The starting design is a 63-residue helical minibinder, set against an HTH iclR-type domain-containing protein from Actinomycetes. All structures here are predicted, and every outcome comes from comparing computed interfaces rather than from measurement.

Target sequence: MLASTSRSAVLEVLRSRGTALDVDEVAAAVGLHVNTVRGHLEVLVDGGYAVRRSLPPSGPGRPRTVYEATAAPEDGSNYRLLAEVLTHYLASTSAQPAADAVAAGRSWAAPQVDAAPHTRSDGEPTTEREAVAAVVKLLADSGFQPEASADGSRIDLHHCPFRDLAVASPEVVCGAHLGILQGALAQLGAPIAATKLLPLVEPDLCVATLERTPTSSSPTR

Starting binder: PPPSAVELIVRAYRLSGREEEAERTRRRHAGSDARAELSSDAARAIVRLMFEGGRFLRERLRQ

Most of the contact comes from the binder's third helix. Its Ile46, Val47, Leu49, Met50 and Phe51 lie along a largely hydrophobic target surface that includes Leu86, Leu90, Trp108, Phe144 and Phe162. The binder's first helix rests alongside, against the target's Tyr79, Leu82, Leu86 and Tyr89. Each round makes substitutions in the current lead, the best design so far, and is compared with it.

## Round 1: F56K

The binder's Phe56, late in the third helix, only grazes the target's Tyr79. Introduce F56K and the prediction is no real shift in binding. Lysine brushes the same tyrosine, suggesting that the ring contributes little in this pose. The starting design remains the lead.

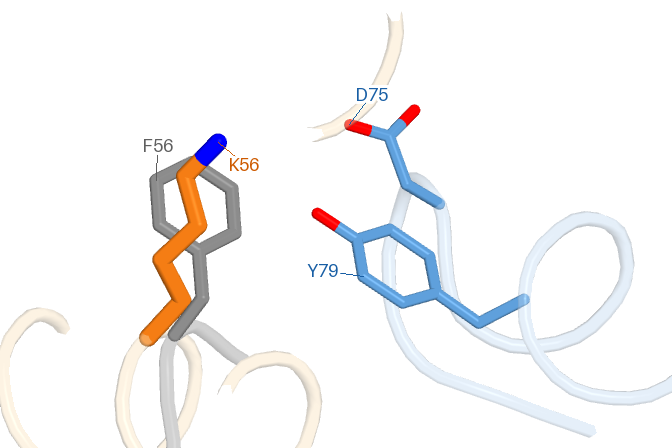
F56K beside the target's Asp75 and Tyr79, with the old side chain gray, the new one orange and target residues blue. Here and below, any dashes link polar atoms that lie close in one sampled model; some don't hold up in repeat predictions, and the text doesn't count them.

## Round 2: S39Y

Ser39, early in the binder's third helix, sits lightly against the target's Leu90, Ser94 and Asp100. When S39Y is modeled, the complex is about as stable as before. The tyrosine meets the target's Tyr89, Leu90, Thr93 and Ser94 and hydrogen-bonds to the Thr93 backbone. However, the binder's Phe51 loses its backbone hydrogen bond to the target's Ser142, which may cancel the gain. Ser39 stays.

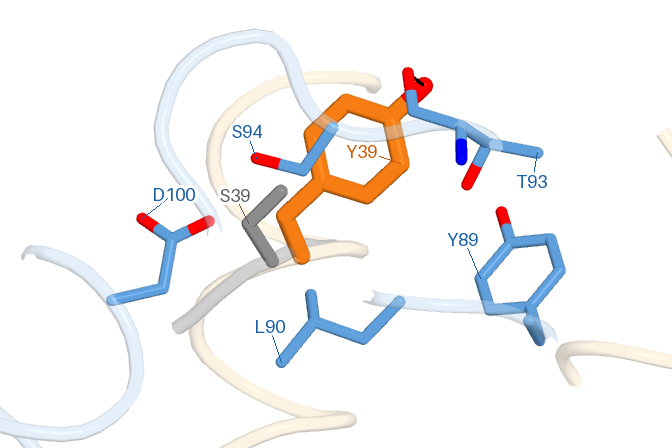
S39Y with the target's Tyr89, Leu90, Thr93, Ser94 and Asp100, the old binder overlaid on the new pose.

## Round 3: F51M

The binder's Phe51 nestles among the target's Trp108, Ser142, Phe144, His177 and Ile180, with a backbone hydrogen bond to Ser142. F51M is predicted to leave the binder holding the target more tightly, and it becomes the current lead.

Methionine gives up His177 and that hydrogen bond but keeps the other partners. The binder's Glu52 releases Trp108, while its Met50 reaches the target's Leu165, its Arg58 meets Asp141, and its Arg55 forms a backbone-to-backbone hydrogen bond with Ser142. A flexible hydrophobic chain plausibly fits this pocket while letting the helix settle better than a rigid ring allows.

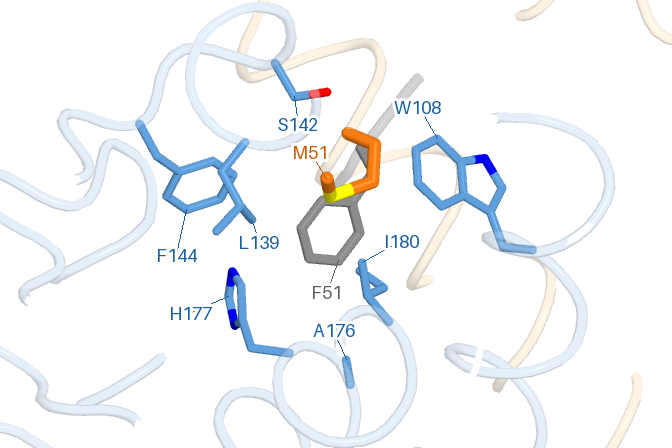
F51M among the target's Trp108, Ser142, Phe144, His177 and Ile180.

## Round 4: M51F/F56L

In the current lead, Met51 occupies the pocket by the target's Trp108 and Phe144, and Phe56 now leans on the target's Gly76 and Tyr79. Introduce M51F/F56L and what you get is a predicted decline in binding.

Phe51 recovers its earlier contacts, the binder's Met50 and Arg55 lose their recent gains, and Leu56 only skims Tyr79. This largely reverses round 3, so the ring at 51 is the likely cause, though F56L is not tested alone. Neither is kept.

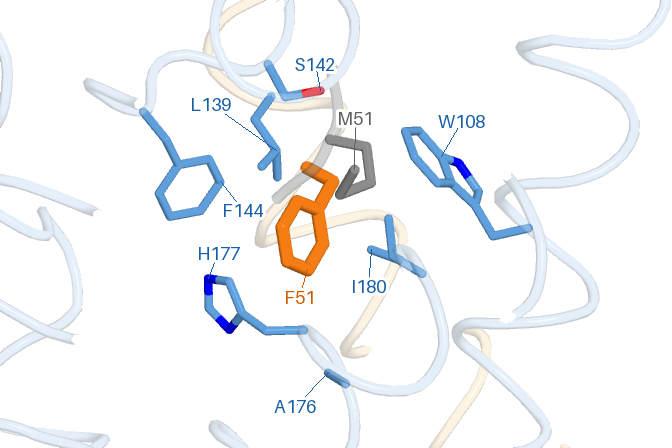
M51F with the target's Trp108, Ser142, Phe144, His177 and Ile180.

## Round 5: S39T

The binder's Ser39 makes only glancing contact with the target's Leu90, Thr93, Ser94 and Asp100. With S39T modeled, the stability of the complex is essentially unaffected. Threonine's extra methyl accompanies firmer contact with Leu90, Thr93 and Ser94, and the binder's distant Arg60 gains a salt bridge to the target's Glu74. As with tyrosine, more contact brings no clear benefit, and the lead is unchanged.

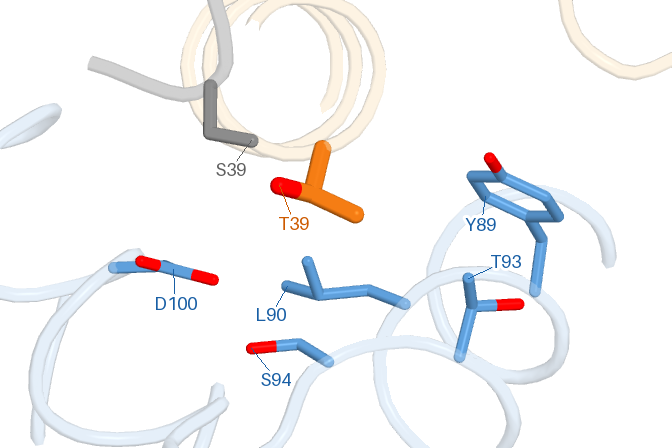
S39T near the target's Leu90, Thr93, Ser94 and Asp100.

## Round 6: F56V

The binder's Phe56 rests against the target's Gly76 and Tyr79. F56V is expected to leave binding about as tight as it was. Valine retains Tyr79 but not Gly76, and the binder's Arg60 picks up the target's Asp75. Together with the lysine result, this suggests that position 56 does not need an aromatic ring. The lead keeps Phe56.

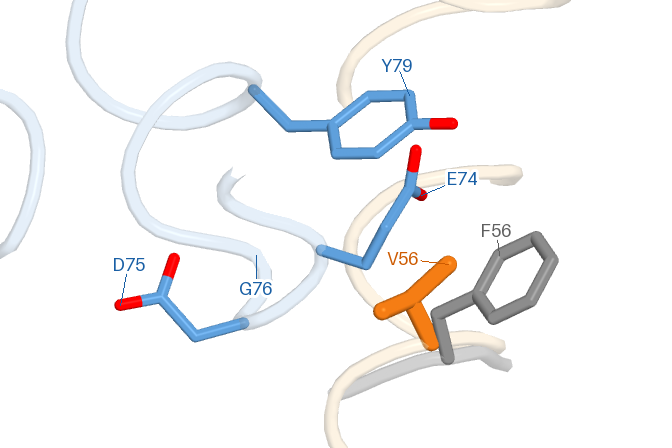
F56V beside the target's Glu74, Asp75, Gly76 and Tyr79.

## Round 7: R48K/L57F

On the binder's third helix, Arg48 lies against the target's Trp108, and Leu57 against its Arg80 and Pro161. Introduce R48K/L57F and the computed result is weaker binding.

Lysine hardly reaches Trp108. Phe57 extends its contacts to the target's Gly76, Tyr79 and Phe162, but the binder's Arg58 loses both Asp141 and a hydrogen bond to the Ala140 backbone. The larger ring may displace its neighbor, or the looser contact with Trp108 may be costly. The pair is dropped with that question open.

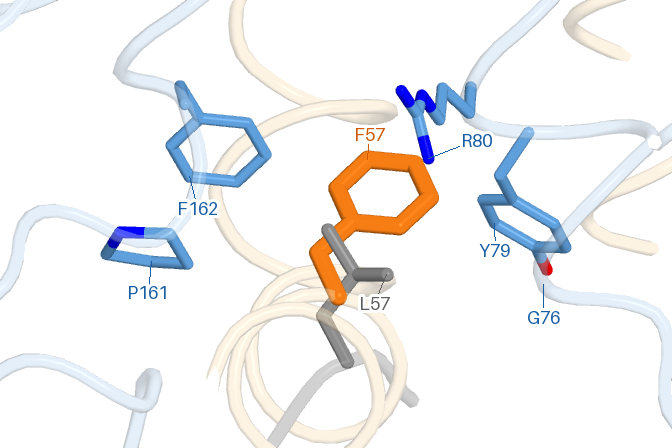
L57F with the target's Gly76, Tyr79, Arg80, Pro161 and Phe162, the old binder overlaid on the new pose.

## Round 8: S40Y

Ser40, on the binder's third helix, has no consistent partner on the target. When S40Y is modeled, the complex is neither clearly stabilized nor destabilized. The ring reaches the target's Ala103 and Ala104, while the binder's Arg55 loses its backbone hydrogen bond to Ser142. Again, a gain at one end of the helix may be offset at the other. Ser40 is retained.

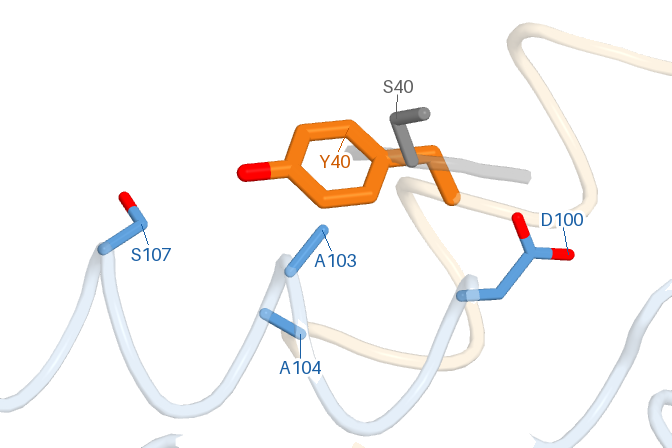
S40Y near the target's Asp100, Ala103, Ala104 and Ser107.

## Round 9: M51E/R55Y

The binder's Met51 sits among the target's Trp108, Ser142, Phe144 and Ile180, and the backbone of Arg55 bonds to that of Ser142. M51E/R55Y is predicted to leave the binder holding the target far less tightly, and it is discarded.

The variant cannot be placed reliably, so there are no new contacts to read. Burying a charged glutamate in a hydrophobic pocket is a likely penalty, but the tyrosine could also contribute.

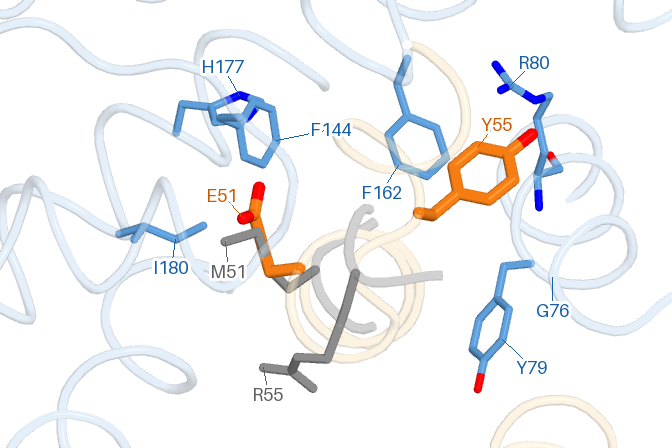
M51E/R55Y overlaid on the earlier design's pose, with the target's Tyr79, Phe144, Phe162, His177 and Ile180.

## Round 10: R55H/L57Q

The binder's Arg55 makes its backbone bond to the target's Ser142, while Leu57 contacts the target's Arg80 and Pro161. Introduce R55H/L57Q and predicted binding declines.

The binder shifts position. His55 meets Asp141 and Ser142 and hydrogen-bonds to the Asp141 backbone, but Gln57 only brushes the target's Tyr49 and Tyr79. The binder's Met50, Met51 and Phe56 also lose contacts. Making position 57 polar may remove a hydrophobic support, although either substitution could drive the movement. The lead stands.

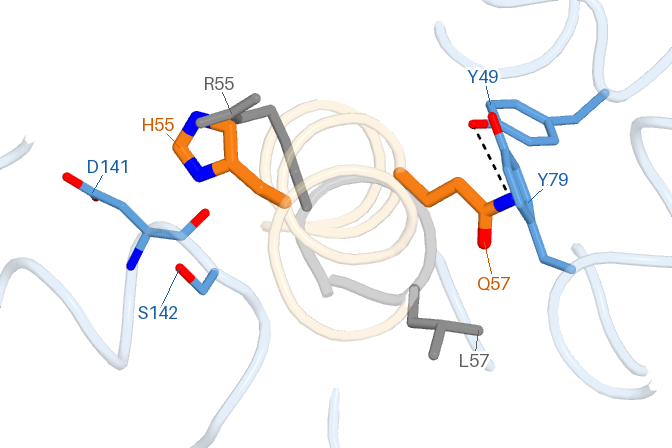
R55H/L57Q with the target's Tyr49, Tyr79, Asp141 and Ser142, the old binder overlaid on the new pose.

## Round 11: A43V

Ala43, on the binder's third helix, sits against the target's Asp100. When A43V is modeled, the complex is severely destabilized, and no dependable binding arrangement emerges. The likely explanation is space: where helices approach closely, alanine's methyl can fit while a branched valine pushes them apart. Ala43 stays.

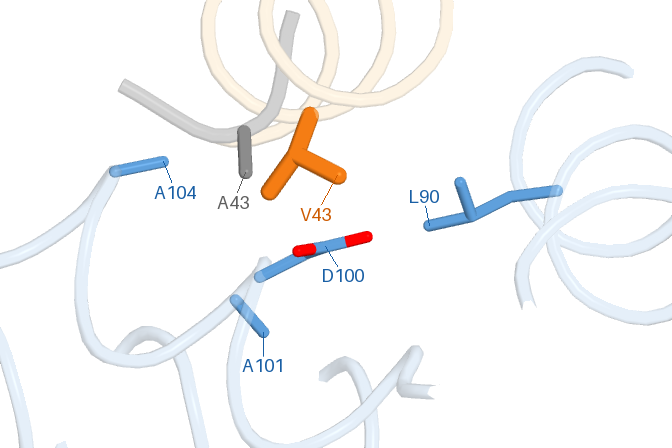
A43V beside the target's Leu90, Asp100, Ala101 and Ala104.

## Round 12: R48H

The binder's Arg48 lies along the target's Trp108. R48H is expected to make the binder grip more tightly, and it joins F51M in the current lead.

Histidine keeps the Trp108 contact. Farther along, the binder's Phe56 and Leu57 reach the target's Glu74 and Asp75, and Arg58 forms a salt bridge with Asp141, while Leu49 and Met50 give up Tyr79 and Leu165. A compact ring may suit the tryptophan and let the helix reseat, though the local contacts alone do not explain the gain.

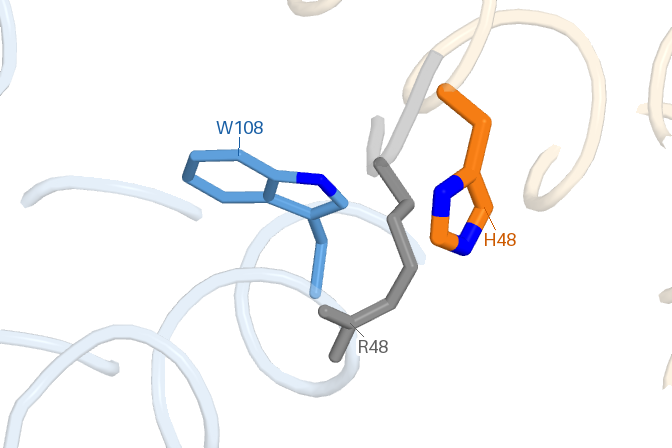
R48H next to the target's Trp108.

## Round 13: P2Q

Pro2, in the binder's N-terminal loop, makes no lasting contact with the target. Introduce P2Q and what you get is no appreciable shift in computed binding. Glutamine finds no partner either, as expected away from the interface, and is not carried forward.

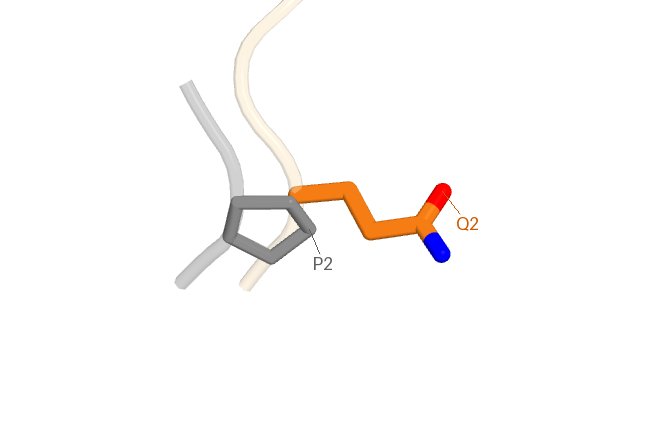
P2Q, with no target residue close enough to be drawn.

## Round 14: A12S/A42V

Ala12, on the binder's first helix, touches the target's Leu82, and Ala42, on the third, touches its Tyr89. When A12S/A42V is modeled, the complex is stabilized, and both substitutions enter the current lead.

Ser12 only grazes Leu82 and Leu86, whereas Val42 fits against Leu86, Tyr89 and Leu90. The binder's Arg11 gains a salt bridge to the target's Glu12, Val47 reaches Ala176, and Leu49 regains Tyr79, although His48 leaves Trp108. Valine plausibly fills spare hydrophobic space that position 43 lacks, but neither substitution is tested alone, so the credit belongs to the pair.

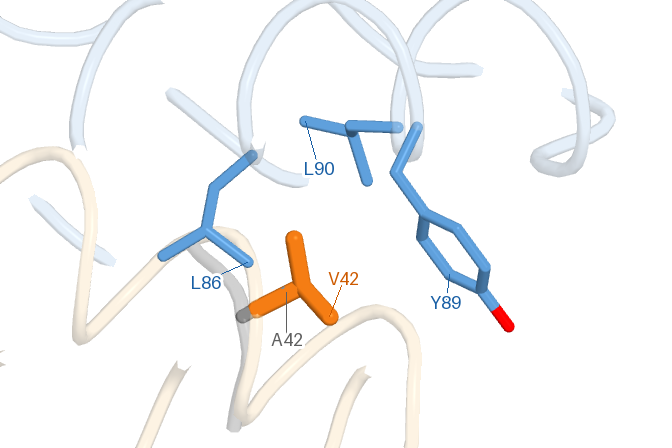
A42V with the target's Leu86, Tyr89 and Leu90, the old binder overlaid on the new pose.

## Round 15: E52D/G54Q

The binder's Glu52 skims the target's Tyr79, and Gly54 lies lightly against the target's Ser142, Gly143, Pro161 and Phe162. E52D/G54Q is predicted to leave the binder attached less tightly.

Asp52 hydrogen-bonds to the target's Trp108 and Gln54 presses against Pro161, but the binder moves. Its Arg11 salt bridge breaks, Leu38 leaves Tyr89, and Val47 leaves Ala176. Adding a side chain where glycine had none may lever the helix out of place. The pair is not kept.

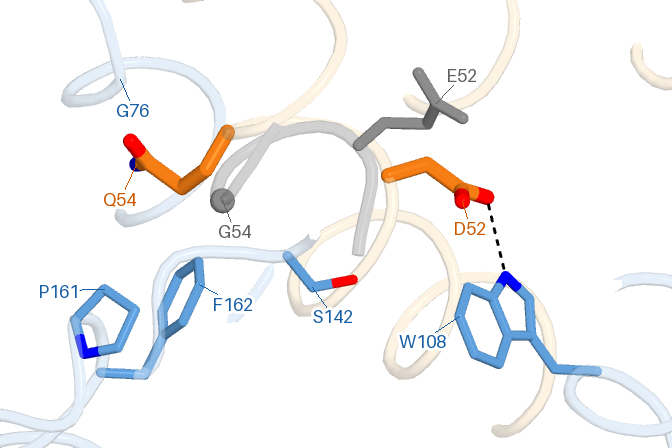
E52D/G54Q with the target's Gly76, Trp108, Ser142, Pro161 and Phe162, the old binder overlaid on the new pose.

## Round 16: E52D

Here only the binder's Glu52, in faint contact with the target's Tyr79, is replaced. Introduce E52D and predicted binding holds roughly level. Aspartate settles against Tyr79 and the binder's His48 regains Trp108, while the Arg11 salt bridge and Val47's contact with Ala176 disappear. The previous decline therefore seems to require G54Q, alone or in combination. Glu52 remains.

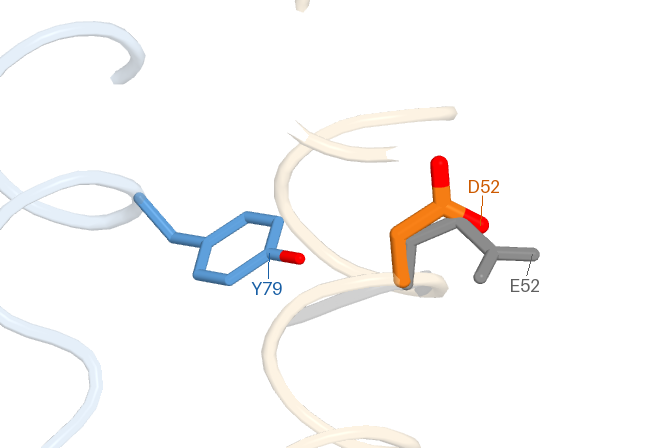
E52D beside the target's Tyr79.

## Round 17: R11A

Arg11, on the binder's first helix, forms a salt bridge with the target's Glu12. When R11A is modeled, the complex is about equally stable. Alanine loses the bridge and only brushes the target's Leu82, and the binder's Val47 slips off Ala176. The charge pair probably adds little, as is common where water competes for both partners. The lead keeps Arg11.

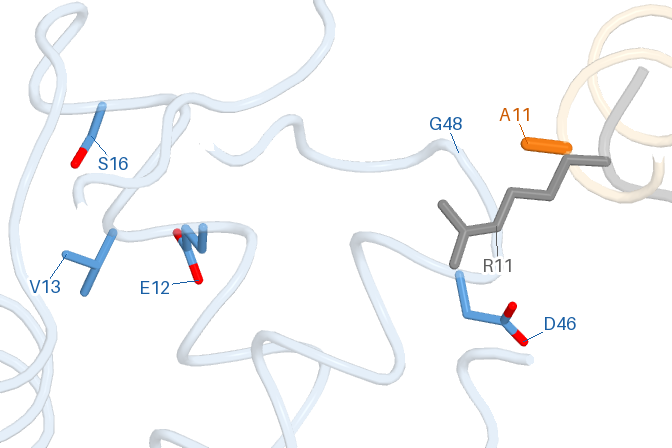
R11A near the target's Glu12, Val13 and Ser16.

## The resulting design

The best design is the lead from round 14, carrying A12S/A42V/R48H/F51M. It is predicted to bind far better than the starting design, with a confidently modeled interface.

Final binder: PPPSAVELIVRSYRLSGREEEAERTRRRHAGSDARAELSSDVARAIVHLMMEGGRFLRERLRQ

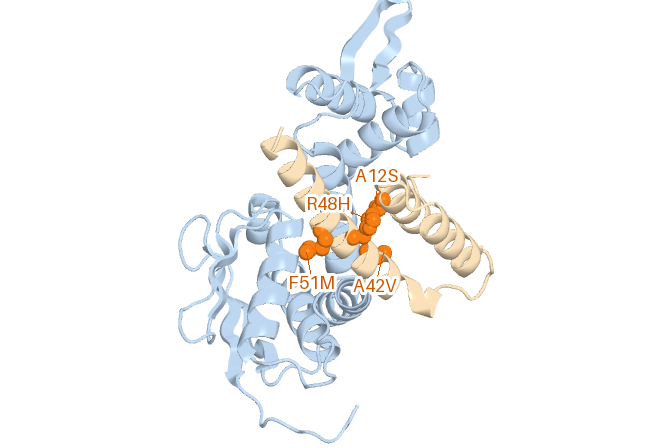
The whole final complex, with the target pale blue, the binder pale orange and side chains that differ from the start as orange spheres.

The predictions favor a closely seated third helix with a hydrophobic face. The binder's Val42 and Ile46 cover the target's Leu86 and Leu90, Leu49 meets Tyr79 and Leu82, and Val47, Met50 and Met51 fill the surface around Trp108, Phe144, Phe162 and Ile180. Of these, only 42 and 51 were varied. Flexible methionine is preferred to phenylalanine at 51, and valine at 42 is favored together with serine at 12. Just beside that face, histidine is preferred to arginine at 48.

The predictions also favor keeping alanine at binder position 43 and probably glycine at 54, where space appears tight. Charge at 51 and replacements for Leu57 are best avoided, though that evidence comes only from paired substitutions. Binder positions 2, 11, 39, 40, 52 and 56 tolerate the single substitutions tried without clear gain, which suggests that this target rewards a good central fit more than extra contacts at the rim.